User: My target is a Bacteroidota protein annotated as pyridoxamine 5'-phosphate oxidase, and my binder is a nanobody.

Target: MFKLYKKIFQPKTSNQMKWKELNSINDLETALKASHEQPVALFKHSTRCSVSLMAKKSVERFWDLDIDAYYLDLIAHRDVSNSIAEQLEVQHQSPQMVLVKDGKAIYNASHGSIDVDAMGELL

Starting nanobody: EVQLVESGGGLVQPGGSLRLSCAASGFNFGYFIMSWVRQAPGKGLEWVATIRNRDGSTDYVDSVKGRFTISRDNAKKSLYLQMNSLRAEDTAVYYCAKTRKGNYEVPSRGQGTLVTVSS

Predicted complex (target, then binder):
């Protein structure tokens, strides 16, 4: 039982969650434009924070959504992080997940409150 | 509400073929990764196959690779499993699932369809 369930819970090589990178304001604008065709997820990650790493691993483990997910290293790209907060009218948090549809945030959560099932219920 | 209705199971001899279908409703089918899982008599759930809509990529448990093919039709909100070269160990109730991970207590799945592979 436990061994079989680990296979279901833990992705093999070909089914791992694939991140698109947010490295610039232009990347953000592209993601926001794409959100008008299909919702997108933006994940802000602090590479210096164990809570943020745990959140990233939890998102990767439980991801069952078939939408694009974007990864932001907010330490390296503070301008993009600030732009997310400004354009989507969300308070900056670290780590933070923002689900965007039609250029607007429809889900915003941080730290242990990030919940892939909750995101799916909004889709 | 989410509804998933599996069909196409039955009794088949070893080496035979079956095609399972799953009709989905109550959610935006194209936004979710879809899976087949199965439960053999007296055993827990086992993941069988997964398909993504955006790139069409598929993945299978090793024991079914080369024999089973998962597919989906988003316009019909339907998921399929073509099962060839069936073996006795494939005997199980097969479920299509919207969610196949995390907590086995909350998978979204239907009632299932029984596949029995026996001489």
């Amino acid at each position: 039982m436990f061994k079989l369930y680990k296979k279901i819970f833990q992705p093999k090589t070909s089914n791992q969650m694939k991140w698109k990178e947010l490295n610039s304001i232009n990347d953000l604008e592209t993601a926001l434009k794409a959100s008008h065709e299909q919702p997108v997820a933006l994940f802000k990650h602090s590479t210096r924070c164990s809570v943020s790493l745990m959140a990233k691993k939890s998102v990767e483990r439980f991801w069952d959504l078939d939408i694009d997910a974007y990864y932001l290293d907010l330490i390296a790209h503070r301008d993009v992080s600030n732009s997310i907060a400004e354009q989507l009218e969300v308070q900056h948090q670290s780590p933070q997940m923002v689900l965007v549809k039609d250029g607007k945030a429809i889900y915003n959560a941080s730290h242990g409150s990030i919940d892939v099932d909750a995101m799916g219920e909004l889709l | 509400e989410v509804q998933l209705v599996e069909s196409g199971g039955g009794l088949v001899q070893p080496g035979g073929s079956l095609r399972l279908s799953c009709a989905a409703s109550g959610f935006n089918f194209g936004y979710f990764i879809m899976s087949w899982v199965r439960q053999a008599p007296g055993k827990g759930l086992e993941w069988v196959a997964t398909i993504r809509n955006r790139d069409g990529s598929t993945d299978y448990v090793d024991s079914v690779k080369g024999r089973f093919t998962i597919s989906r039709d988003n316009a019909k909100k339907s998921l399929y499993l073509q099962m060839n070269s069936l073996r006795a160990e494939d005997t199980a109730v097969y479920y299509c699932a919207k969610t196949r991970k995390g907590n086995y207590e909350v998978p979204s799945r239907g009632q299932g369809t029984l596949v029995t592979v026996s001489s």

Where does the nanobody sit?

Advisor: It sits on an acidic target loop around Asp64, Leu65, Asp66 and Asp68, with Gln38, Pro39, Leu123 and the N-terminal stretch nearby. Numbering is sequential along each chain, not by an antibody scheme. All structures and outcomes here are model predictions, untested by experiment.

User: Binder Phe32 in CDR1 rests against target Leu65 and Gly120. True or false: with Phe32 to Tyr, the nanobody no longer binds as well as the start.

Advisor: True, it is predicted to bind less well. The mutant has no reliable pose, but the added hydroxyl may be hard to bury in this nonpolar spot.

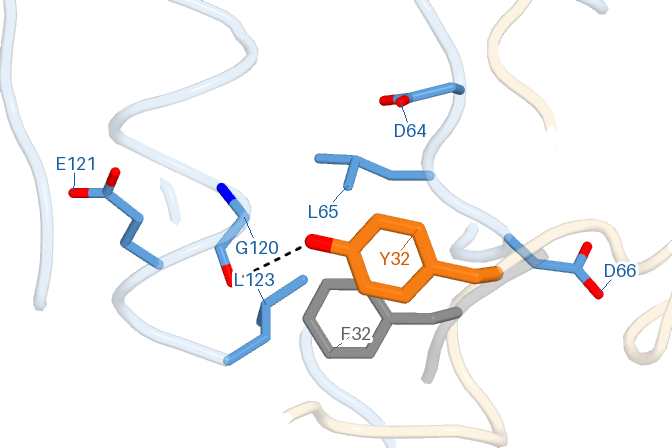
Phe32 to Tyr, with the old side chain gray, the new one orange and target residues, including Leu65 and Gly120, blue. Each close-up shows one of several predicted models, with close polar atoms joined by dashes; the text goes by what most predictions agree on, which may be fewer bonds.

User: Does Phe32 to Thr, at that same spot, compromise recognition?

Advisor: Yes, predicted recognition suffers, and the binder's placement is uncertain. Threonine is probably too short to replace the ring.

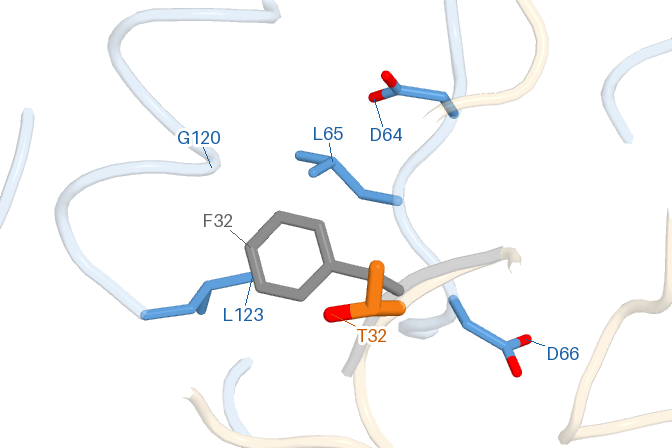
Phe32 to Thr beside target Leu65 and Gly120.

User: Binder Thr58 in CDR2 has no lasting target contact. Is Thr58 to Pro an upgrade or a downgrade?

Advisor: Neither; the prediction is a sideways move. Proline also stays off the target, though binder Asn53 now leans on target Asp66. The edit is not kept.

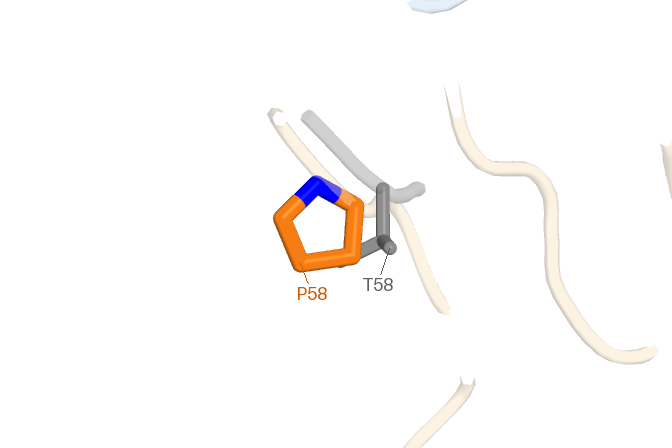
Thr58 to Pro, with no target residue near enough to draw.

User: Binder Asn28 hydrogen-bonds to the backbone of target Leu123. True or false: Asn28 to Trp weakens binding.

Advisor: True, modelled binding is weaker. No dependable pose emerges; the bulky ring may sacrifice that bond or crowd the target's C-terminus.

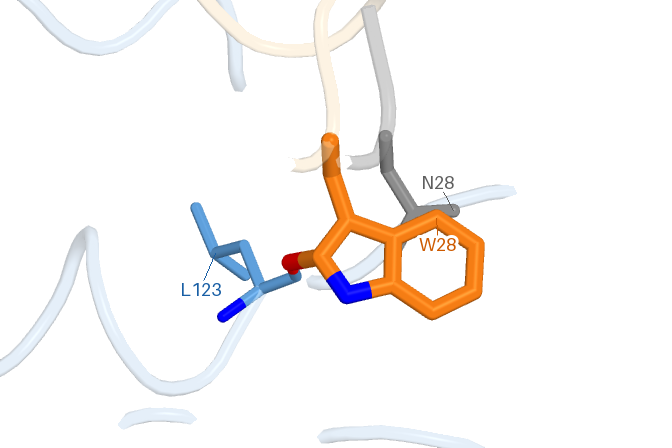
Asn28 to Trp beside target Leu123.

User: Binder Tyr31 lies against target Gln38, Pro39 and Leu123, and pairs backbone to backbone with Asp66. Does Tyr31 to Gly compromise recognition?

Advisor: Yes, recognition is expected to decline, and the pose is unresolved. Glycine removes the ring and probably loosens the backbone that holds target Asp66.

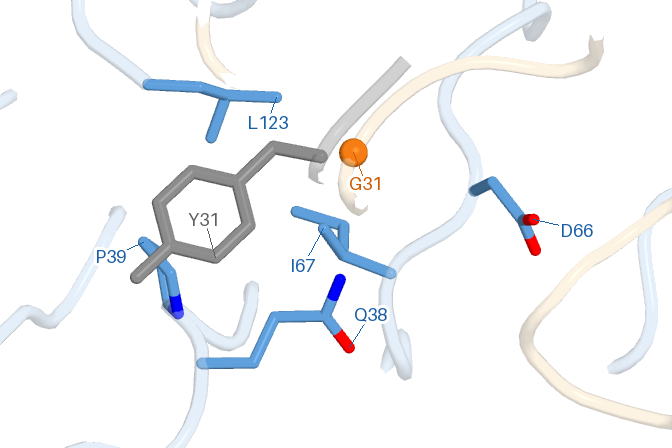
Tyr31 to Gly beside target Gln38, Pro39 and Leu123.

User: Binder Asn103 in CDR3 grazes target Phe62. Is Asn103 to His an upgrade or a downgrade?

Advisor: Neither, by prediction. In a shifted pose, histidine meets target Lys7 and Phe9, and its backbone bonds to Gln10. These contacts bring no clear benefit, so the start remains the best design so far.

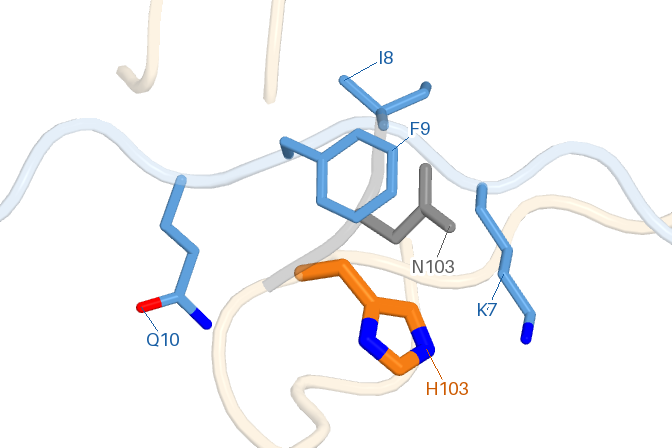
Asn103 to His near target Lys7, Phe9 and Gln10, with the old binder overlaid on the new pose.

User: Binder Pro107 in CDR3 makes no consistent target contact. True or false: with Pro107 to Ser, the nanobody binds less well.

Advisor: False; it is predicted to bind better. The pose shifts and serine hydrogen-bonds to target Asp64. Binder Arg54 gains a salt bridge to target Asp66, and binder Arg100 engages target Phe62. A hydroxyl suits the acidic loop, and losing proline may let CDR3 settle. This mutant becomes the best design so far.

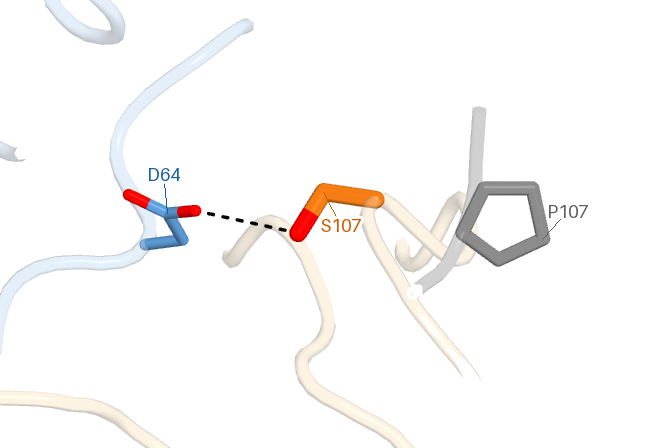
Pro107 to Ser beside target Asp64.

User: Binder Tyr31 now also touches target Ile67, while binder Asp59 contacts target Pro11 and hydrogen-bonds to Thr13. Do Tyr31 to Ile and Asp59 to Leu together compromise recognition?

Advisor: Yes, predicted recognition falls sharply, with no trustworthy pose. Losing the ring, the polar bond or both could be responsible.

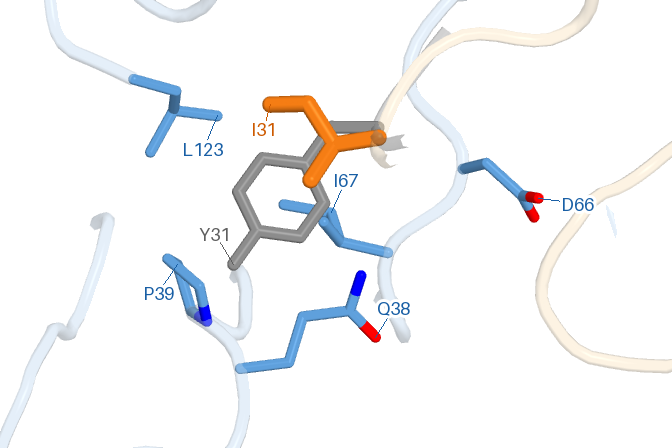
Tyr31 to Ile beside target Gln38, Pro39 and Ile67.

User: In the Ser107 design, binder Asn103 rests on target Arg61. Is Asn103 to His an upgrade or a downgrade here?

Advisor: Neither; computed binding is about level. Histidine finds no stable partner, while binder Arg54 loses its bridge to target Asp66 and gains a bond to Gln38. This side chain seems to matter little, and Asn103 stays.

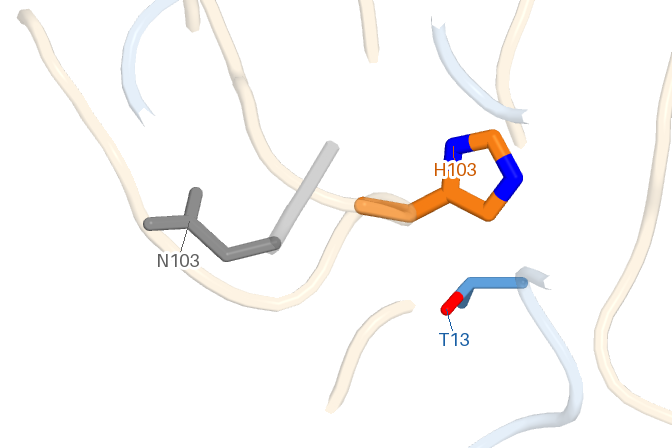
Asn103 to His near target Thr13, with the old binder overlaid on the new pose.

User: Binder Asn28 now only brushes target Leu123, and binder Tyr31 still covers the patch around target Pro39. True or false: Asn28 to Phe with Tyr31 to Leu weakens binding.

Advisor: True, the pair is predicted to bind less well, and its placement is unclear. Leucine may fit the patch less well than a flat ring, but neither edit can be blamed alone.

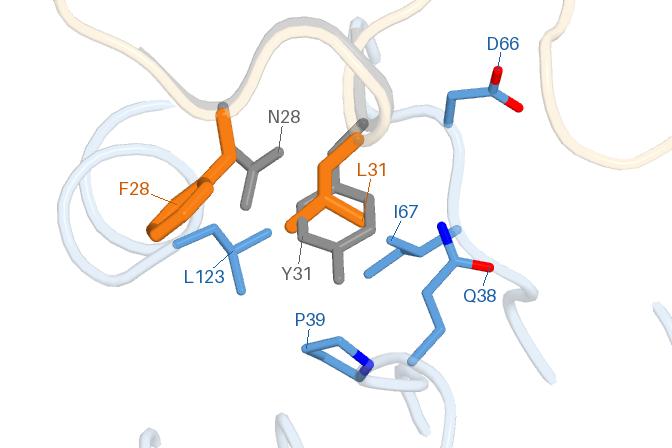
Tyr31 to Leu and Asn28 to Phe near target Gln38, Pro39 and Leu123.

User: Binder Asn53 in CDR2 hydrogen-bonds through its backbone to target Asp66. Does Asn53 to Ser compromise recognition?

Advisor: No, predicted recognition improves. Serine keeps that bond and nestles against Asp66 as the pose shifts. Binder Arg52, Arg54 and Arg100 gain polar contacts with target Asn15, Gln38 and Asp64, respectively, though some other contacts go. The smaller side chain may allow a closer fit. Ser53 joins Ser107 in the best design so far.

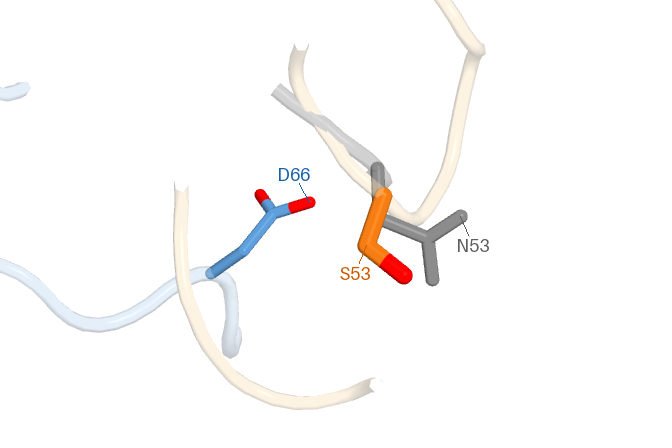
Asn53 to Ser beside target Asp66.

User: Binder Phe32 now sits against target Asp64, Leu65 and Gly120. Is Phe32 to Val an upgrade or a downgrade?

Advisor: A large predicted downgrade. Valine only skims target Asp64 and Asp66, leaving Leu65 and Gly120 behind. Taken with tyrosine and threonine, this suggests the spot needs both reach and a nonpolar tip.

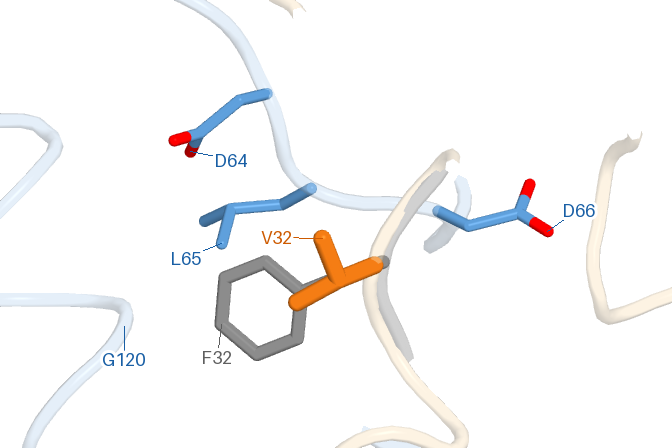
Phe32 to Val beside target Asp64, Leu65 and Gly120.

User: Binder Ser53 lies against target Asp66. True or false: with Ser53 to Arg, binding falls below the best design so far.

Advisor: True, modelled binding drops. The backbone bond survives, but this residue's snug fit goes, as do the binder's bond from Arg52 to target Asn15 and bridge from Arg100 to target Asp64. Bulk probably outweighs the favorable charge.

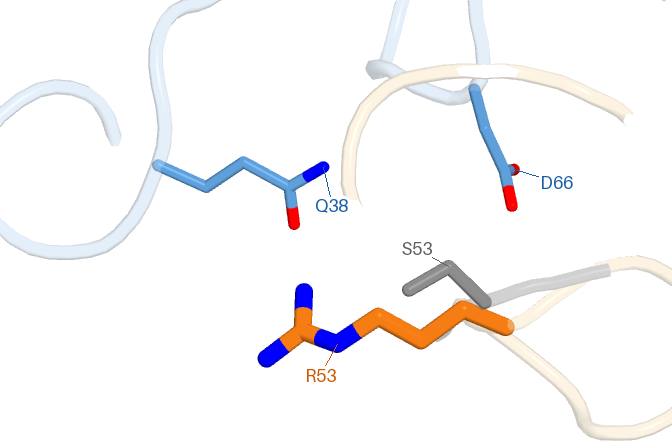
Ser53 to Arg beside target Gln38 and Asp66.

User: Binder Tyr31 covers its usual patch, and binder Tyr104 touches target Pro11 and hydrogen-bonds to Asn15. Do Tyr31 to Trp and Tyr104 to Phe compromise recognition?

Advisor: Yes, severely in the prediction. Tryptophan keeps the contacts of Tyr31, but phenylalanine merely grazes target Tyr5, and binder Phe32, Ile33 and Arg52 lose contacts. The missing hydroxyl may release target Asn15, or the larger ring may disturb its neighbors; this mutant cannot separate the two.

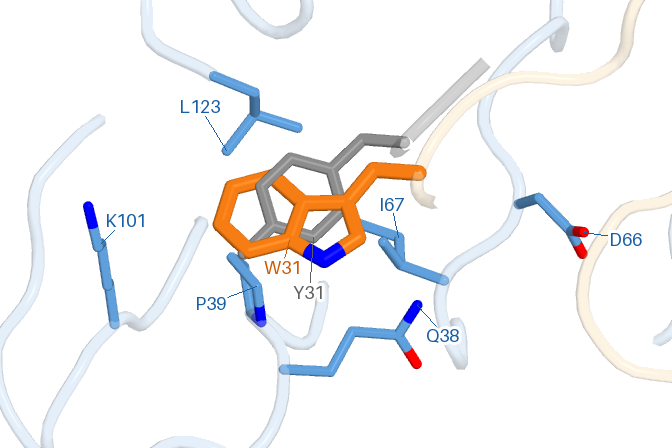
Tyr31 to Trp beside target Gln38, Pro39 and Leu123.

User: Binder Arg52 hydrogen-bonds to target Asn15. Binder Lys101 lies along target Met17 and Trp63, pairing backbones with the latter. Is Arg52 to Ile with Lys101 to Gly an upgrade or a downgrade?

Advisor: A predicted upgrade. In a shifted pose, binder Ile52 and Ile33 press on target Gln16, and glycine pairs backbones with target Arg61 and Trp63. Binder Ser53 gains a bond to target Asp66, while binder Arg100 loses its bridge to Asp64. Glycine may let CDR3 approach more closely while isoleucine supplies a compact packing surface, but neither earns the credit alone. Both are carried forward.

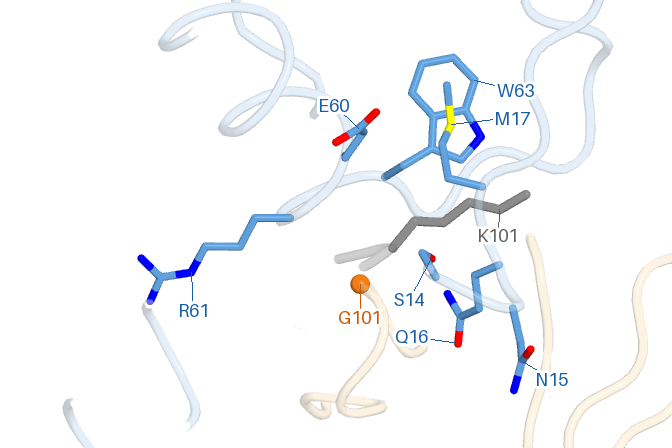
Lys101 to Gly beside target Met17, Arg61 and Trp63.

User: Binder Arg54 stretches along target Asp66 and Ile67 to form a salt bridge with Asp68. Binder Arg100 touches target Phe62 and Asp64 and bridges to Asp117. True or false: Arg54 to Gly with Arg100 to Gly weakens binding.

Advisor: True, predicted binding is far weaker. The pose shifts, both bridges vanish and binder Ile33 and Ile52 leave target Gln16, though binder Gly54 keeps its backbone bond to target Asp66. The acidic surface probably favors long, positive side chains, but each arginine's share is unknown.

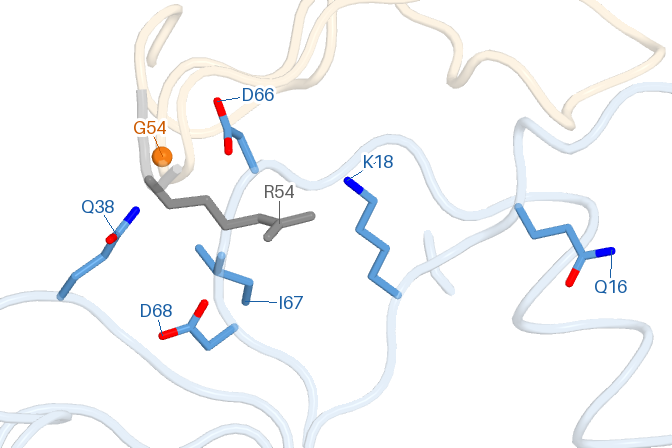
Arg54 to Gly beside target Asp66, Ile67 and Asp68.

User: Binder Gly30 lightly touches target Gln38 and Asp66. Does Gly30 to Lys compromise recognition?

Advisor: No, predicted recognition is essentially unaffected. Lysine only brushes Asp66 and forms no salt bridge, so its charge seems to go unused. Gly30 stays.

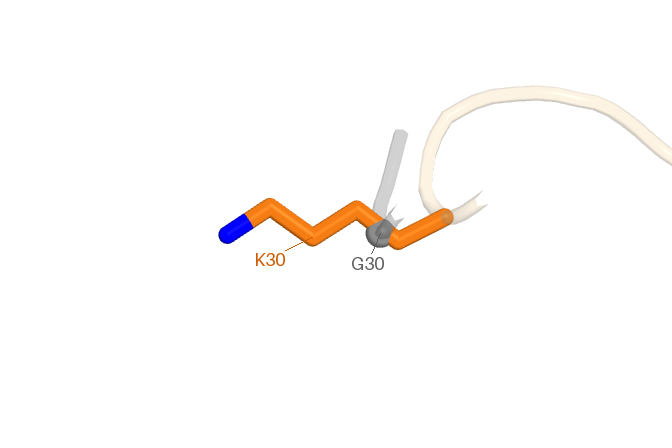
Gly30 to Lys, with no target residue near enough to draw.

User: Binder Ile33 contacts target Gln16, Asp64, Leu65 and Asp66, and binder Ser53 bonds to Asp66 through both backbone and side chain. Is Ile33 to Gln with Ser53 to Tyr an upgrade or a downgrade?

Advisor: A downgrade in modelled binding. Glutamine holds target Asp64 and bonds to Asn15 but gives up the other packing, while tyrosine retains only the backbone bond. Either loss could explain the result.

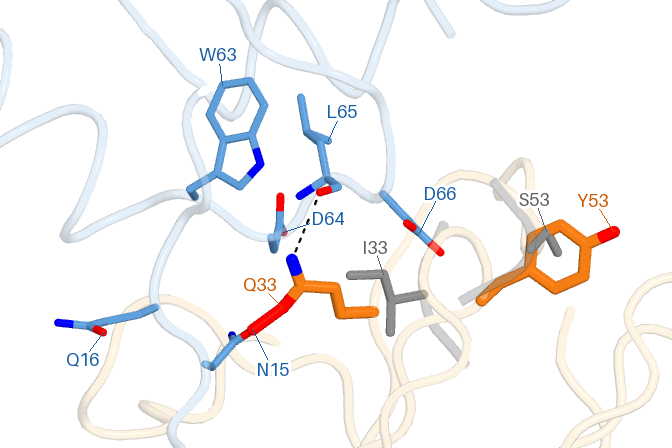
Ile33 to Gln and Ser53 to Tyr near target Asn15, Gln16, Asp64 and Asp66.

User: Which design comes out best overall?

Advisor: The one carrying Arg52 to Ile, Asn53 to Ser, Lys101 to Gly and Pro107 to Ser. It is predicted to bind far better than the start, with a confidently modelled interface.

Its sequence: EVQLVESGGGLVQPGGSLRLSCAASGFNFGYFIMSWVRQAPGKGLEWVATIISRDGSTDYVDSVKGRFTISRDNAKKSLYLQMNSLRAEDTAVYYCAKTRGGNYEVSSRGQGTLVTVSS

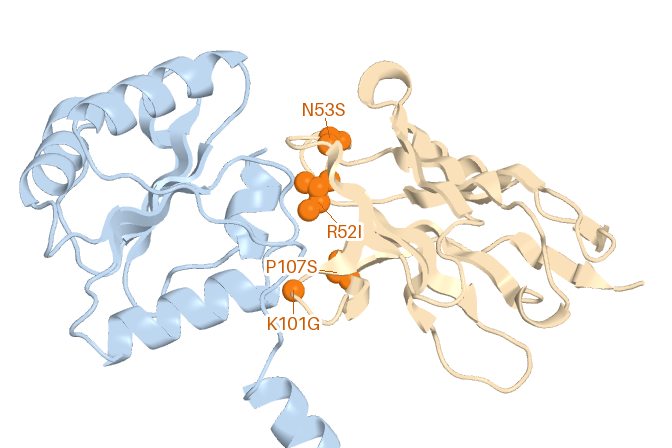
The whole final complex, with the target pale blue, the binder pale orange and side chains that differ from the start as orange spheres.

User: What does this target want from a binder?

Advisor: The predictions favor backbone hydrogen bonds from binder positions 31, 33, 53, 54 and 101 to the target stretch from Arg61 to Asp66, supported by well-fitted side chains. In CDR1, that means Tyr31 over target Pro39 and Leu123, Phe32 against target Leu65 and Gly120, and a nonpolar Ile33 along the loop.

They also favor small hydrogen-bond donors at binder positions 53 and 107, facing target Asp66 and Asp64. On the evidence of paired edits, they prefer Ile52 together with Gly101, and arginines at 54 and 100 that reach target Asp68 and Asp117.

They argue against shrinking binder Phe32 or adding a hydroxyl to it, removing the ring at 31, putting bulk at 28 or 53, and stripping both arginines. Binder Tyr104 is safer kept, though it is never changed alone, while the edits tried at 30, 58 and 103 leave predicted binding about where it is.